# A nanobody against a GntR-type helix-turn-helix domain

This site posed a problem of mixed chemistry: hydrophobic side chains lay among polar groups and positive charges, and a binder had to cover the former without stranding the latter away from water. The target was an HTH gntR-type domain-containing protein from Eubacteriales, and the binder was a nanobody (VHH). All structures and binding effects here were computed, and only experiments could confirm them.

Target sequence: MNIILDTESNISIYEQIVKSIKNSIIQEEIMPGDLLPSIRSLARDLQISVITTKRAYEELEKEGLIYSVQGKGFYVKEPNRQKLREEQLKDFENNFESLINEGKKLELTLEDMQDILKTLYEGR

Starting nanobody: QVQLQESGGGLVQAGGSLRLSCAASGNTSSIYEMGWYRQAPGKEREFVAGIFKTVADYADSVKGRFTISRDNAKNTVYLQMNSLKPEDTAVYYCAAILDDSDDLYWGQGTQVTVSS

Predicted starting complex, target first:
Amino acid sequence: MNIILDTESNISIYEQIVKSIKNSIIQEEIMPGDLLPSIRSLARDLQISVITTKRAYEELEKEGLIYSVQGKGFYVKEPNRQKLREEQLKDFENNFESLINEGKKLELTLEDMQDILKTLYEGR
Amino acid sequence: QVQLQESGGGLVQAGGSLRLSCAASGNTSSIYEMGWYRQAPGKEREFVAGIFKTVADYADSVKGRFTISRDNAKNTVYLQMNSLKPEDTAVYYCAAILDDSDDLYWGQGTQVTVSS
């Protein structure tokens, strides 16, 4: 698992940690039953807040992606792959909608956007 | 040993402002970071804001209204609370993380009451 943070981003460090670990689980870079770094170890390695790191782990646990074992730490939980896939698609649609709205501000028509999509999708 | 002392709480009308202070004393070199939590009546203690080095983090409910800052010379952390709402009414606790523990160390708390 490799977490890269952007301290100049509009996205909070908290959100970046949550997204990074979630993506690592989805992409099977870390597997169910794997032990995550301790909160202290991760915070020190990334040179960030222990409190922020703790909040990120607690959110991931609340979402059912990791679980705690007292005295041992946090482990990756077996994810519901269908639910994760659905969440990824919903996130994609939201991002796509945002781009479409930007395109409308540039006065692009539906046909213009379809042409751009075809070109980009075909690797141009 | 580290001691945390909050001050600056009180009664304020909605839309008003308060500035909380937390002075740390004792073995302050063992403090890794400091922050603020709050506990409303009948609710669990919740994160409000934290500061580590120069980087601040906030709960969603207070972003844009609260600002955390630190004065290293005084070993003091501040919470500037603007545009206060009745739902901000709580006991506000200073918290610290020490170098040798993942546990939060707490001050005694200071009451903030926001009237409508």

Numbering is sequential along each chain and follows no antibody scheme. Every edit was to the binder, and each step was compared with the baseline, the best design up to that point.

At the start, the binder's CDR1 and CDR2 met the target stretch from Q47 to T52. In CDR3, I97 and L104 rested on target I51, while D99 and D102 formed salt bridges with target R44 and R40.

## The CDR1 and CDR2 face

Step 1 changed E to D at position 33 and F to L at position 52, and was predicted to compromise affinity. In CDR1, the shorter D33 kept its hydrogen bonds to target S49 and the V50 backbone but no longer reached I51. In CDR2, L52 covered target I48 and S49 as F52 had, while binder D57 shifted from target T52 and R55 toward S12 and I13. Both edits were dropped.

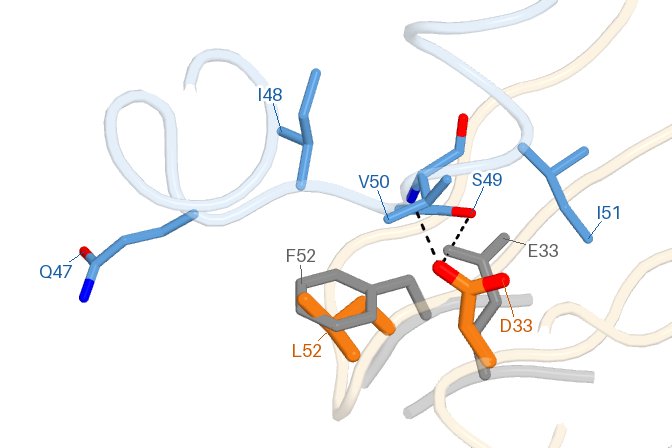
E to D at 33 and F to L at 52 near target I48, S49, V50 and I51, with old side chains gray, new ones orange and target residues blue. Throughout, dashed lines are the polar contacts of just the one model drawn; the text follows the consensus of the predictions, so the two can differ.

Step 2, F to L at position 52 with D to Y at position 102, was a heavy loser for predicted binding and gave no reliable pose. Tyrosine could not replace the salt bridge from binder D102 to target R40, a plausible cost, though L52 may have contributed.

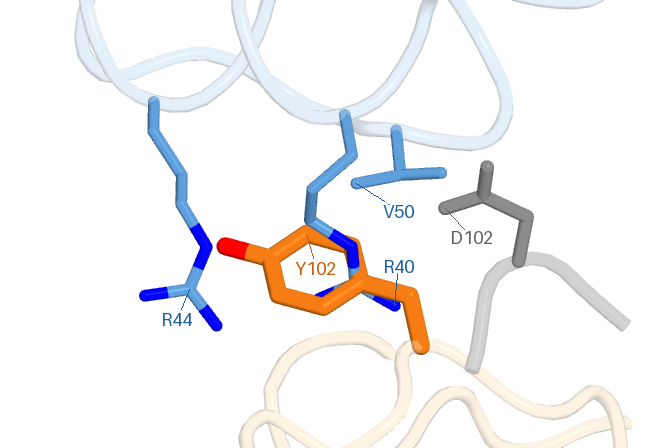
D to Y at 102, overlaid on the baseline pose, near target R40, R44 and V50.

Step 3 applied G to D at position 50 and F to G at position 52, and modelled binding strengthened. Binder G50 had made no steady contact, whereas D50 hydrogen-bonded to target S49 and T52 and lay against I51. Removing the ring at 52 gave up most contact with target I48 and S49, but binder K53 and T54 gained backbone-to-backbone hydrogen bonds with target Q47. Glycine may have let CDR2 settle closer, outweighing contacts lost at binder E33 and D57. The pair entered the baseline.

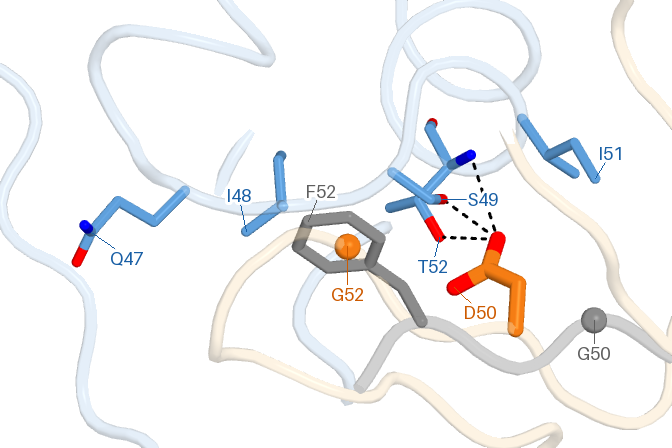
G to D at 50 and F to G at 52 near target Q47, S49, I51 and T52.

Step 4 engineered in G to Y at position 52 and D to Y at position 103, making a looser predicted partner. Y52 lay against target Q47, I48 and S49, but the backbone pairing of binder K53 and T54 with Q47 disappeared, suggesting that bulk held the loop away. In CDR3, Y103 lost the aspartate's faint contact with target K54.

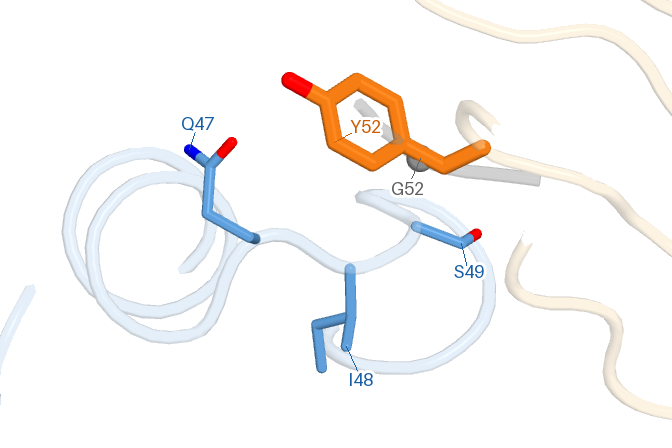
G to Y at 52 near target Q47, I48 and S49.

## The CDR2 flank and the polar centre

With step 5, M to R at position 34 and V to I at position 55, computed binding improved over the baseline. Residue 34 in CDR1 only grazed target I51 before and after. Like the valine, I55 sat against target T7, I13 and I48 and paired with the Q47 backbone, and framework K63 gained a hydrogen bond to the target N10 backbone. A larger side chain may have filled that largely hydrophobic patch better, but the contacts did not settle the cause. Both edits were carried forward.

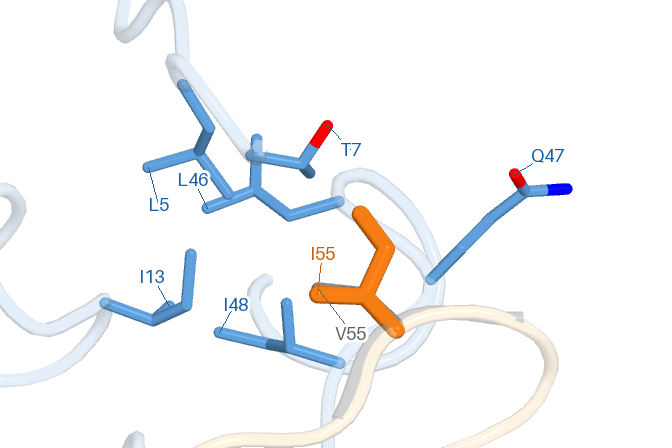
V to I at 55 near target T7, I13, Q47 and I48.

In terms of predicted binding, step 6, D to L at position 57 with D to E at position 103, was a long way backward. No dependable pose emerged. In this baseline, binder D57 hydrogen-bonded to the backbone of target I13 and Y14, which a leucine side chain could not do. Binder D103 had formed a salt bridge with target K54, but glutamate kept the charge, so L57 was the likelier cause.

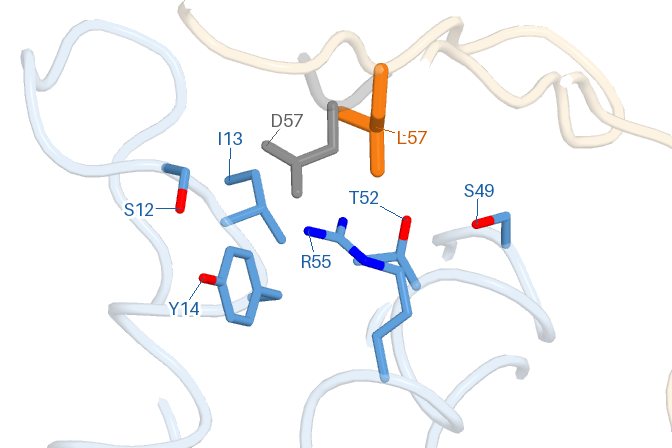
D to L at 57 near target S12, I13, Y14 and T52.

Step 7 changed E to F at position 33 and D to T at position 50, severely compromising predicted affinity and leaving the pose uncertain. The binder's two acids had hydrogen-bonded to the backbone of target V50, I51 and T52. Carboxylates suit the exposed NH groups at the start of a helix, which probably explained why a ring and a neutral hydroxyl served poorly together.

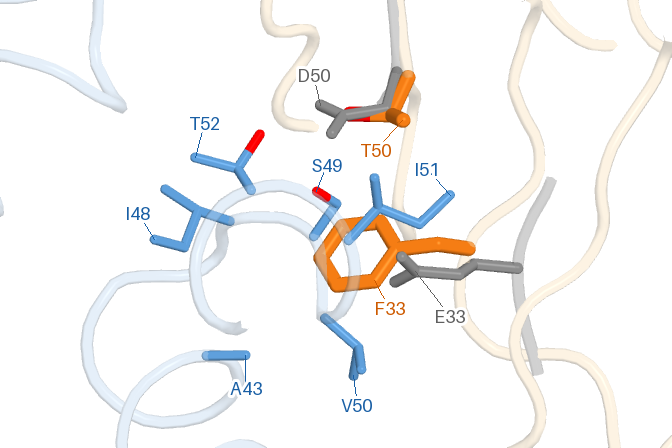
E to F at 33 and D to T at 50, overlaid on the baseline pose, near target S49, V50, I51 and T52.

## CDR3 and the margins of CDR2

Step 8, I to F at position 97 with S to K at position 101, also lost heavily in predicted binding. Binder I97 had rested on target V50 and I51, whereas F97 left I51 and reached I39, R40 and K54. K101 kept its backbone hydrogen bond to target R40, but the salt bridge from binder D102 to R40 vanished. The ring may have displaced the loop, and lysine added positive charge near an arginine.

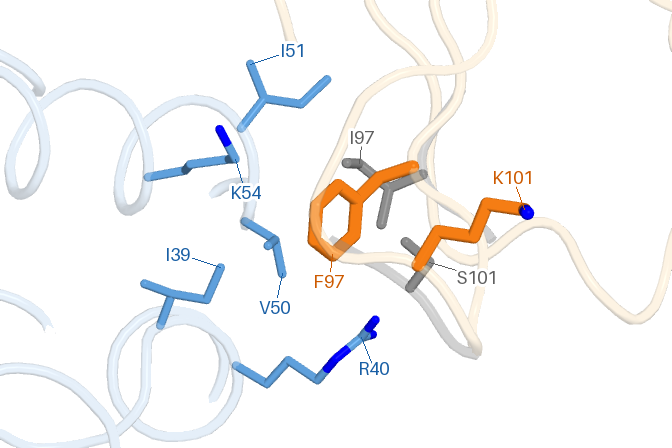
I to F at 97 and S to K at 101 near target I39, R40, V50, I51 and K54.

When step 9 applied I to W at position 97 and S to W at position 101, modelled binding weakened sharply and no pose was trustworthy. The indoles may have been too large for a loop that had held I97 against target V50 and I51 and the S101 backbone against R40.

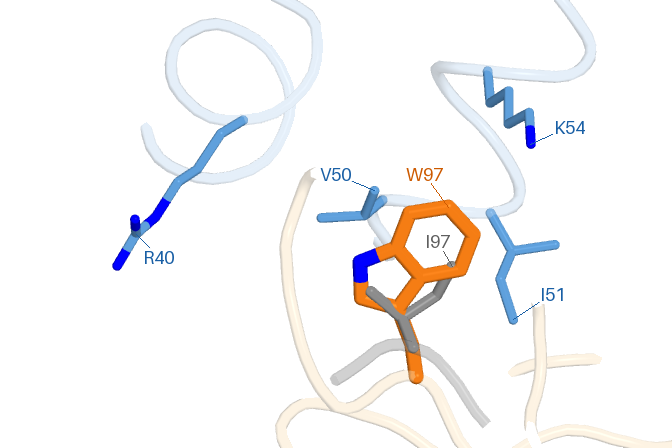
I to W at 97 near target R40, V50, I51 and K54.

Step 10 introduced D to S at position 57 and Y to N at position 58, giving the target a looser predicted partner. S57 only brushed target I13 and T52, apparently unable to reproduce the aspartate's bonds to the I13 and Y14 backbone. N58 gave up the tyrosine's marginal contact with target S12.

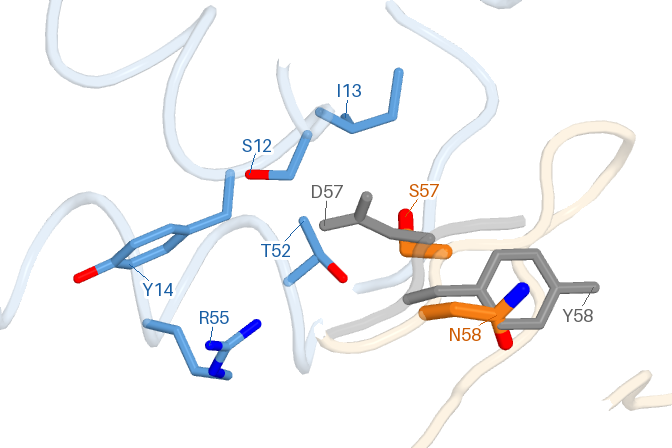
D to S at 57 and Y to N at 58 near target S12, I13, Y14 and T52.

With step 11, K to R at position 53 and I to K at position 97, computed binding deteriorated greatly and the pose was unresolved. Binder K53 had lain against target Q47 and paired with its backbone, a role arginine could in principle fill. Putting a charge on the hydrophobic target V50 and I51 seemed the larger liability.

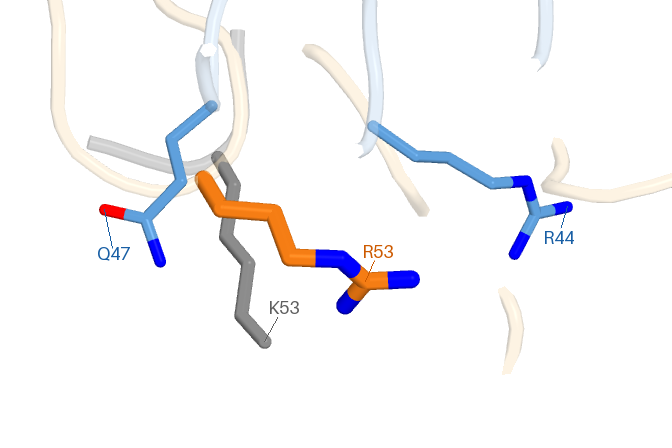
K to R at 53 near target R44 and Q47.

For predicted binding, step 12, Y to Q at position 32 with D to Y at position 57, fell behind the baseline. In CDR1, Q32 lost the ring's contact with target V50. Y57 reached target I48 and S49 and bonded to the S49 backbone, but abandoned the bonds to I13 and Y14. Binder D50 also lost its bond to the target T52 backbone, so the new contacts apparently failed to repay the old.

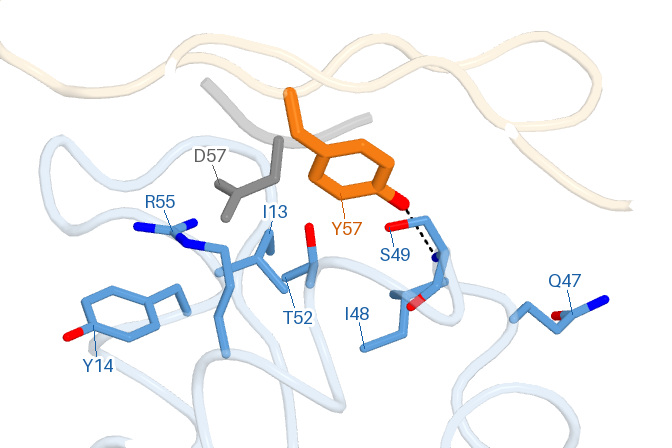
D to Y at 57 near target I13, Y14, I48, S49 and T52.

## Around target R40 and the S49 to T52 stretch

Step 13 changed E to W at position 33 and D to K at position 99, and was predicted to cut affinity drastically, with no credible pose. Tryptophan removed the carboxylate that had bonded to the target V50 and I51 backbone. Binder D99, by then bonding to target R40 through its own backbone, became a positive residue that the arginine may have repelled.

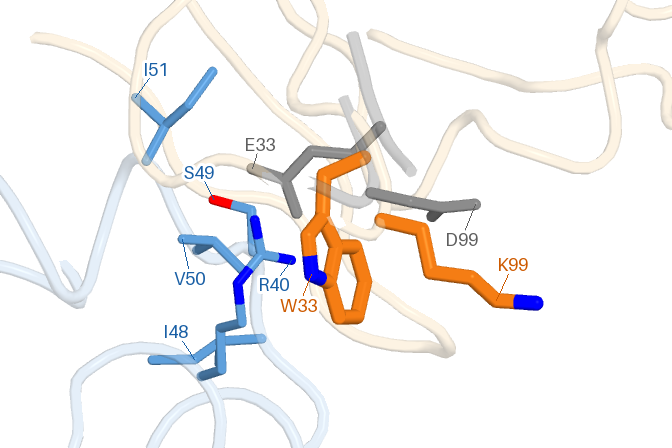
E to W at 33 and D to K at 99 near target R40, S49, V50 and I51.

Step 14, G to T at position 52 with Y to W at position 58, was a major loser in the binding prediction. T52 contacted target I48 and S49, but binder K53 lost its backbone pairing and packing with target Q47, while W58 found no steady partner. As in step 4, a side chain at 52 seemed to disturb the loop's fit.

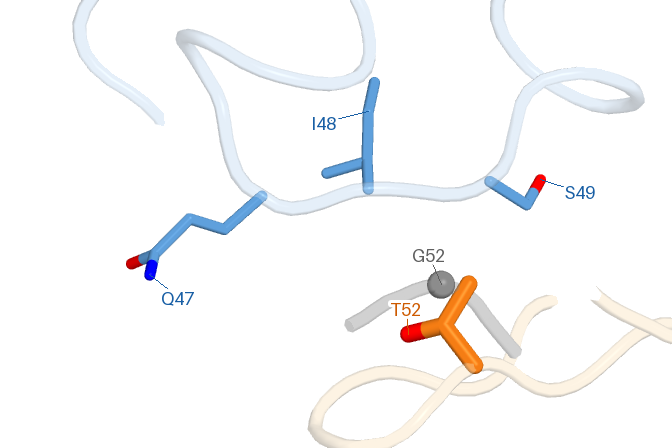
G to T at 52 near target Q47, I48 and S49.

When step 15 applied D to L at position 99 and L to E at position 104, expected binding weakened greatly and the pose could not be placed reliably. Binder D99 had bonded to target R40 only through its backbone, whereas the L104 side chain had covered target I51. A charge on that hydrophobic contact was the more obvious suspect.

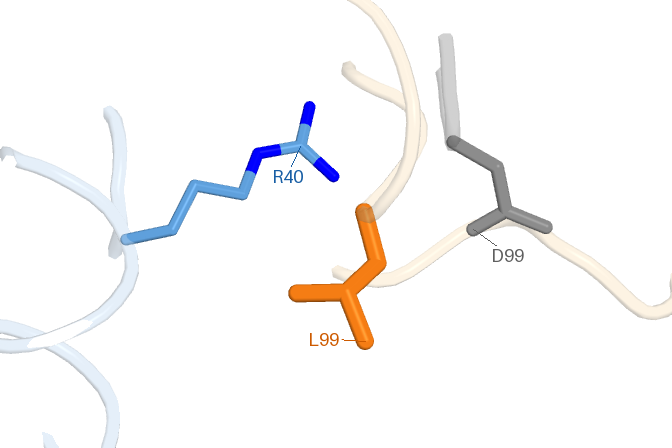
D to L at 99, overlaid on the baseline pose, near target R40.

Step 16 engineered in E to D at position 33 and I to L at position 51, making a tighter predicted partner. D33 gained a hydrogen bond to target S49 and kept the one to the V50 backbone, but lost the one to I51. Binder residue 51 in CDR2 scarcely met target S49 in either form. Binder D102 gained contact with target I39, while D50 lost its bond to S49 and D99 its bond to R40. These trades did not clearly explain the gain, and since D33 had been part of the losing step 1, context or partner edit probably mattered. Both edits entered the baseline.

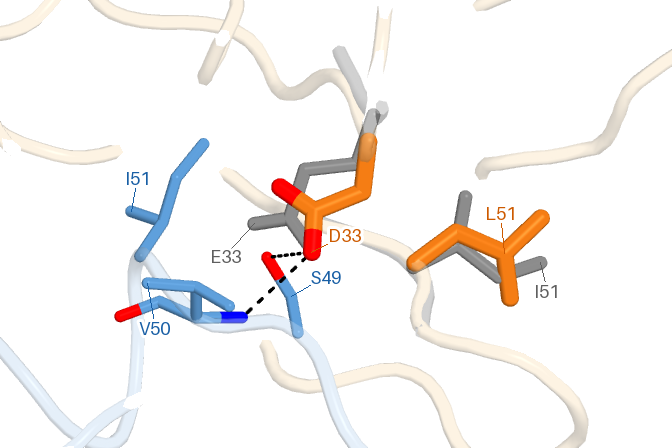
E to D at 33 and I to L at 51 near target S49, V50 and I51.

With step 17, D to Q at both positions 99 and 103, computed binding held about steady. In this baseline the aspartates only skimmed target R40 and K54, respectively. Q99 did likewise and Q103 made no steady contact, suggesting that neither charge was needed. The baseline was unchanged.

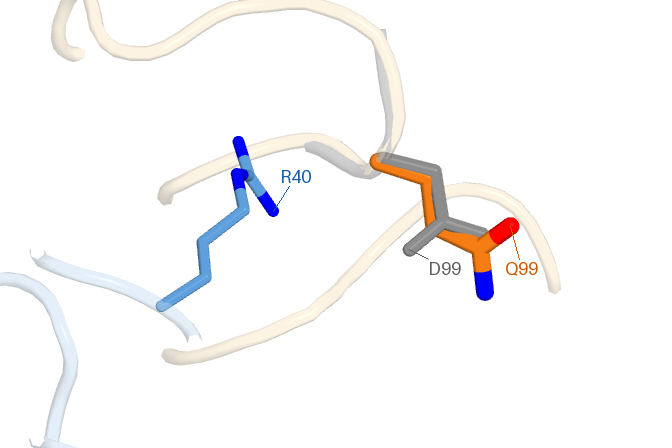
D to Q at 99 near target R40.

In predicted binding, step 18, D to W at position 50 with G to V at position 52, was far behind the baseline and had no convincing pose. It removed the bonds from binder D50 to target T52 and probably crowded the space beside target Q47, I48 and S49.

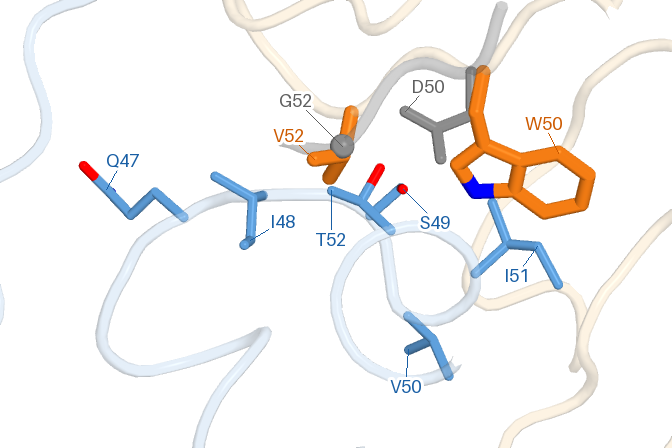
D to W at 50 and G to V at 52 near target Q47, I48, S49, I51 and T52.

## What the target wanted from a binder

The best design came from step 16 and also carried the edits of steps 3 and 5. It had a confidently modelled interface and was predicted to bind far better than the start.

Final nanobody: QVQLQESGGGLVQAGGSLRLSCAASGNTSSIYDRGWYRQAPGKEREFVADLGKTIADYADSVKGRFTISRDNAKNTVYLQMNSLKPEDTAVYYCAAILDDSDDLYWGQGTQVTVSS

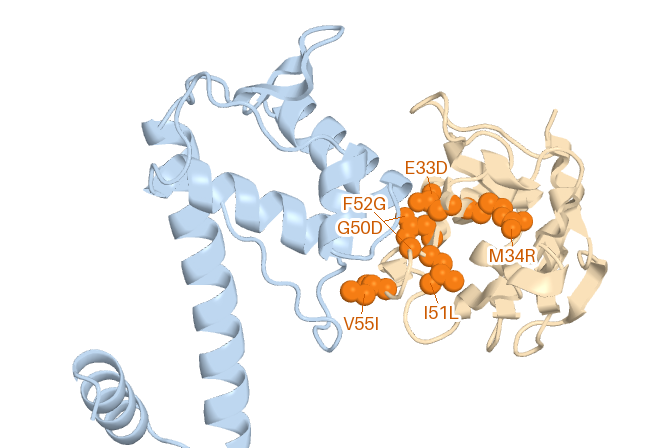
The final complex, with the target pale blue, the binder pale orange and side chains that differ from the start as orange spheres.

Because edits came in pairs, single-position preferences remained inferences. The predictions favored short acids on the binder facing the target's backbone and hydroxyls: D33 at target S49 and V50, D50 at T52, and D57 at I13 and Y14. Binder D57 and D102 also formed salt bridges with target R55 and R40. Glycine at binder position 52 appeared to let K53 and T54 pair with the target Q47 backbone, with I55 covering target T7, I13 and I48.

Target V50 and I51 suited a hydrophobic cover, supplied by binder Y32, Y37, F47, I97 and L104. Binder positions 99 and 103 tolerated neutral glutamine.

The predictions disfavored designs with a side chain restored at binder position 52, aromatic residues at 33, 50 or 97, charge at 97 or 104, lysine near target R40, or loss of the aspartate at 57 or 102.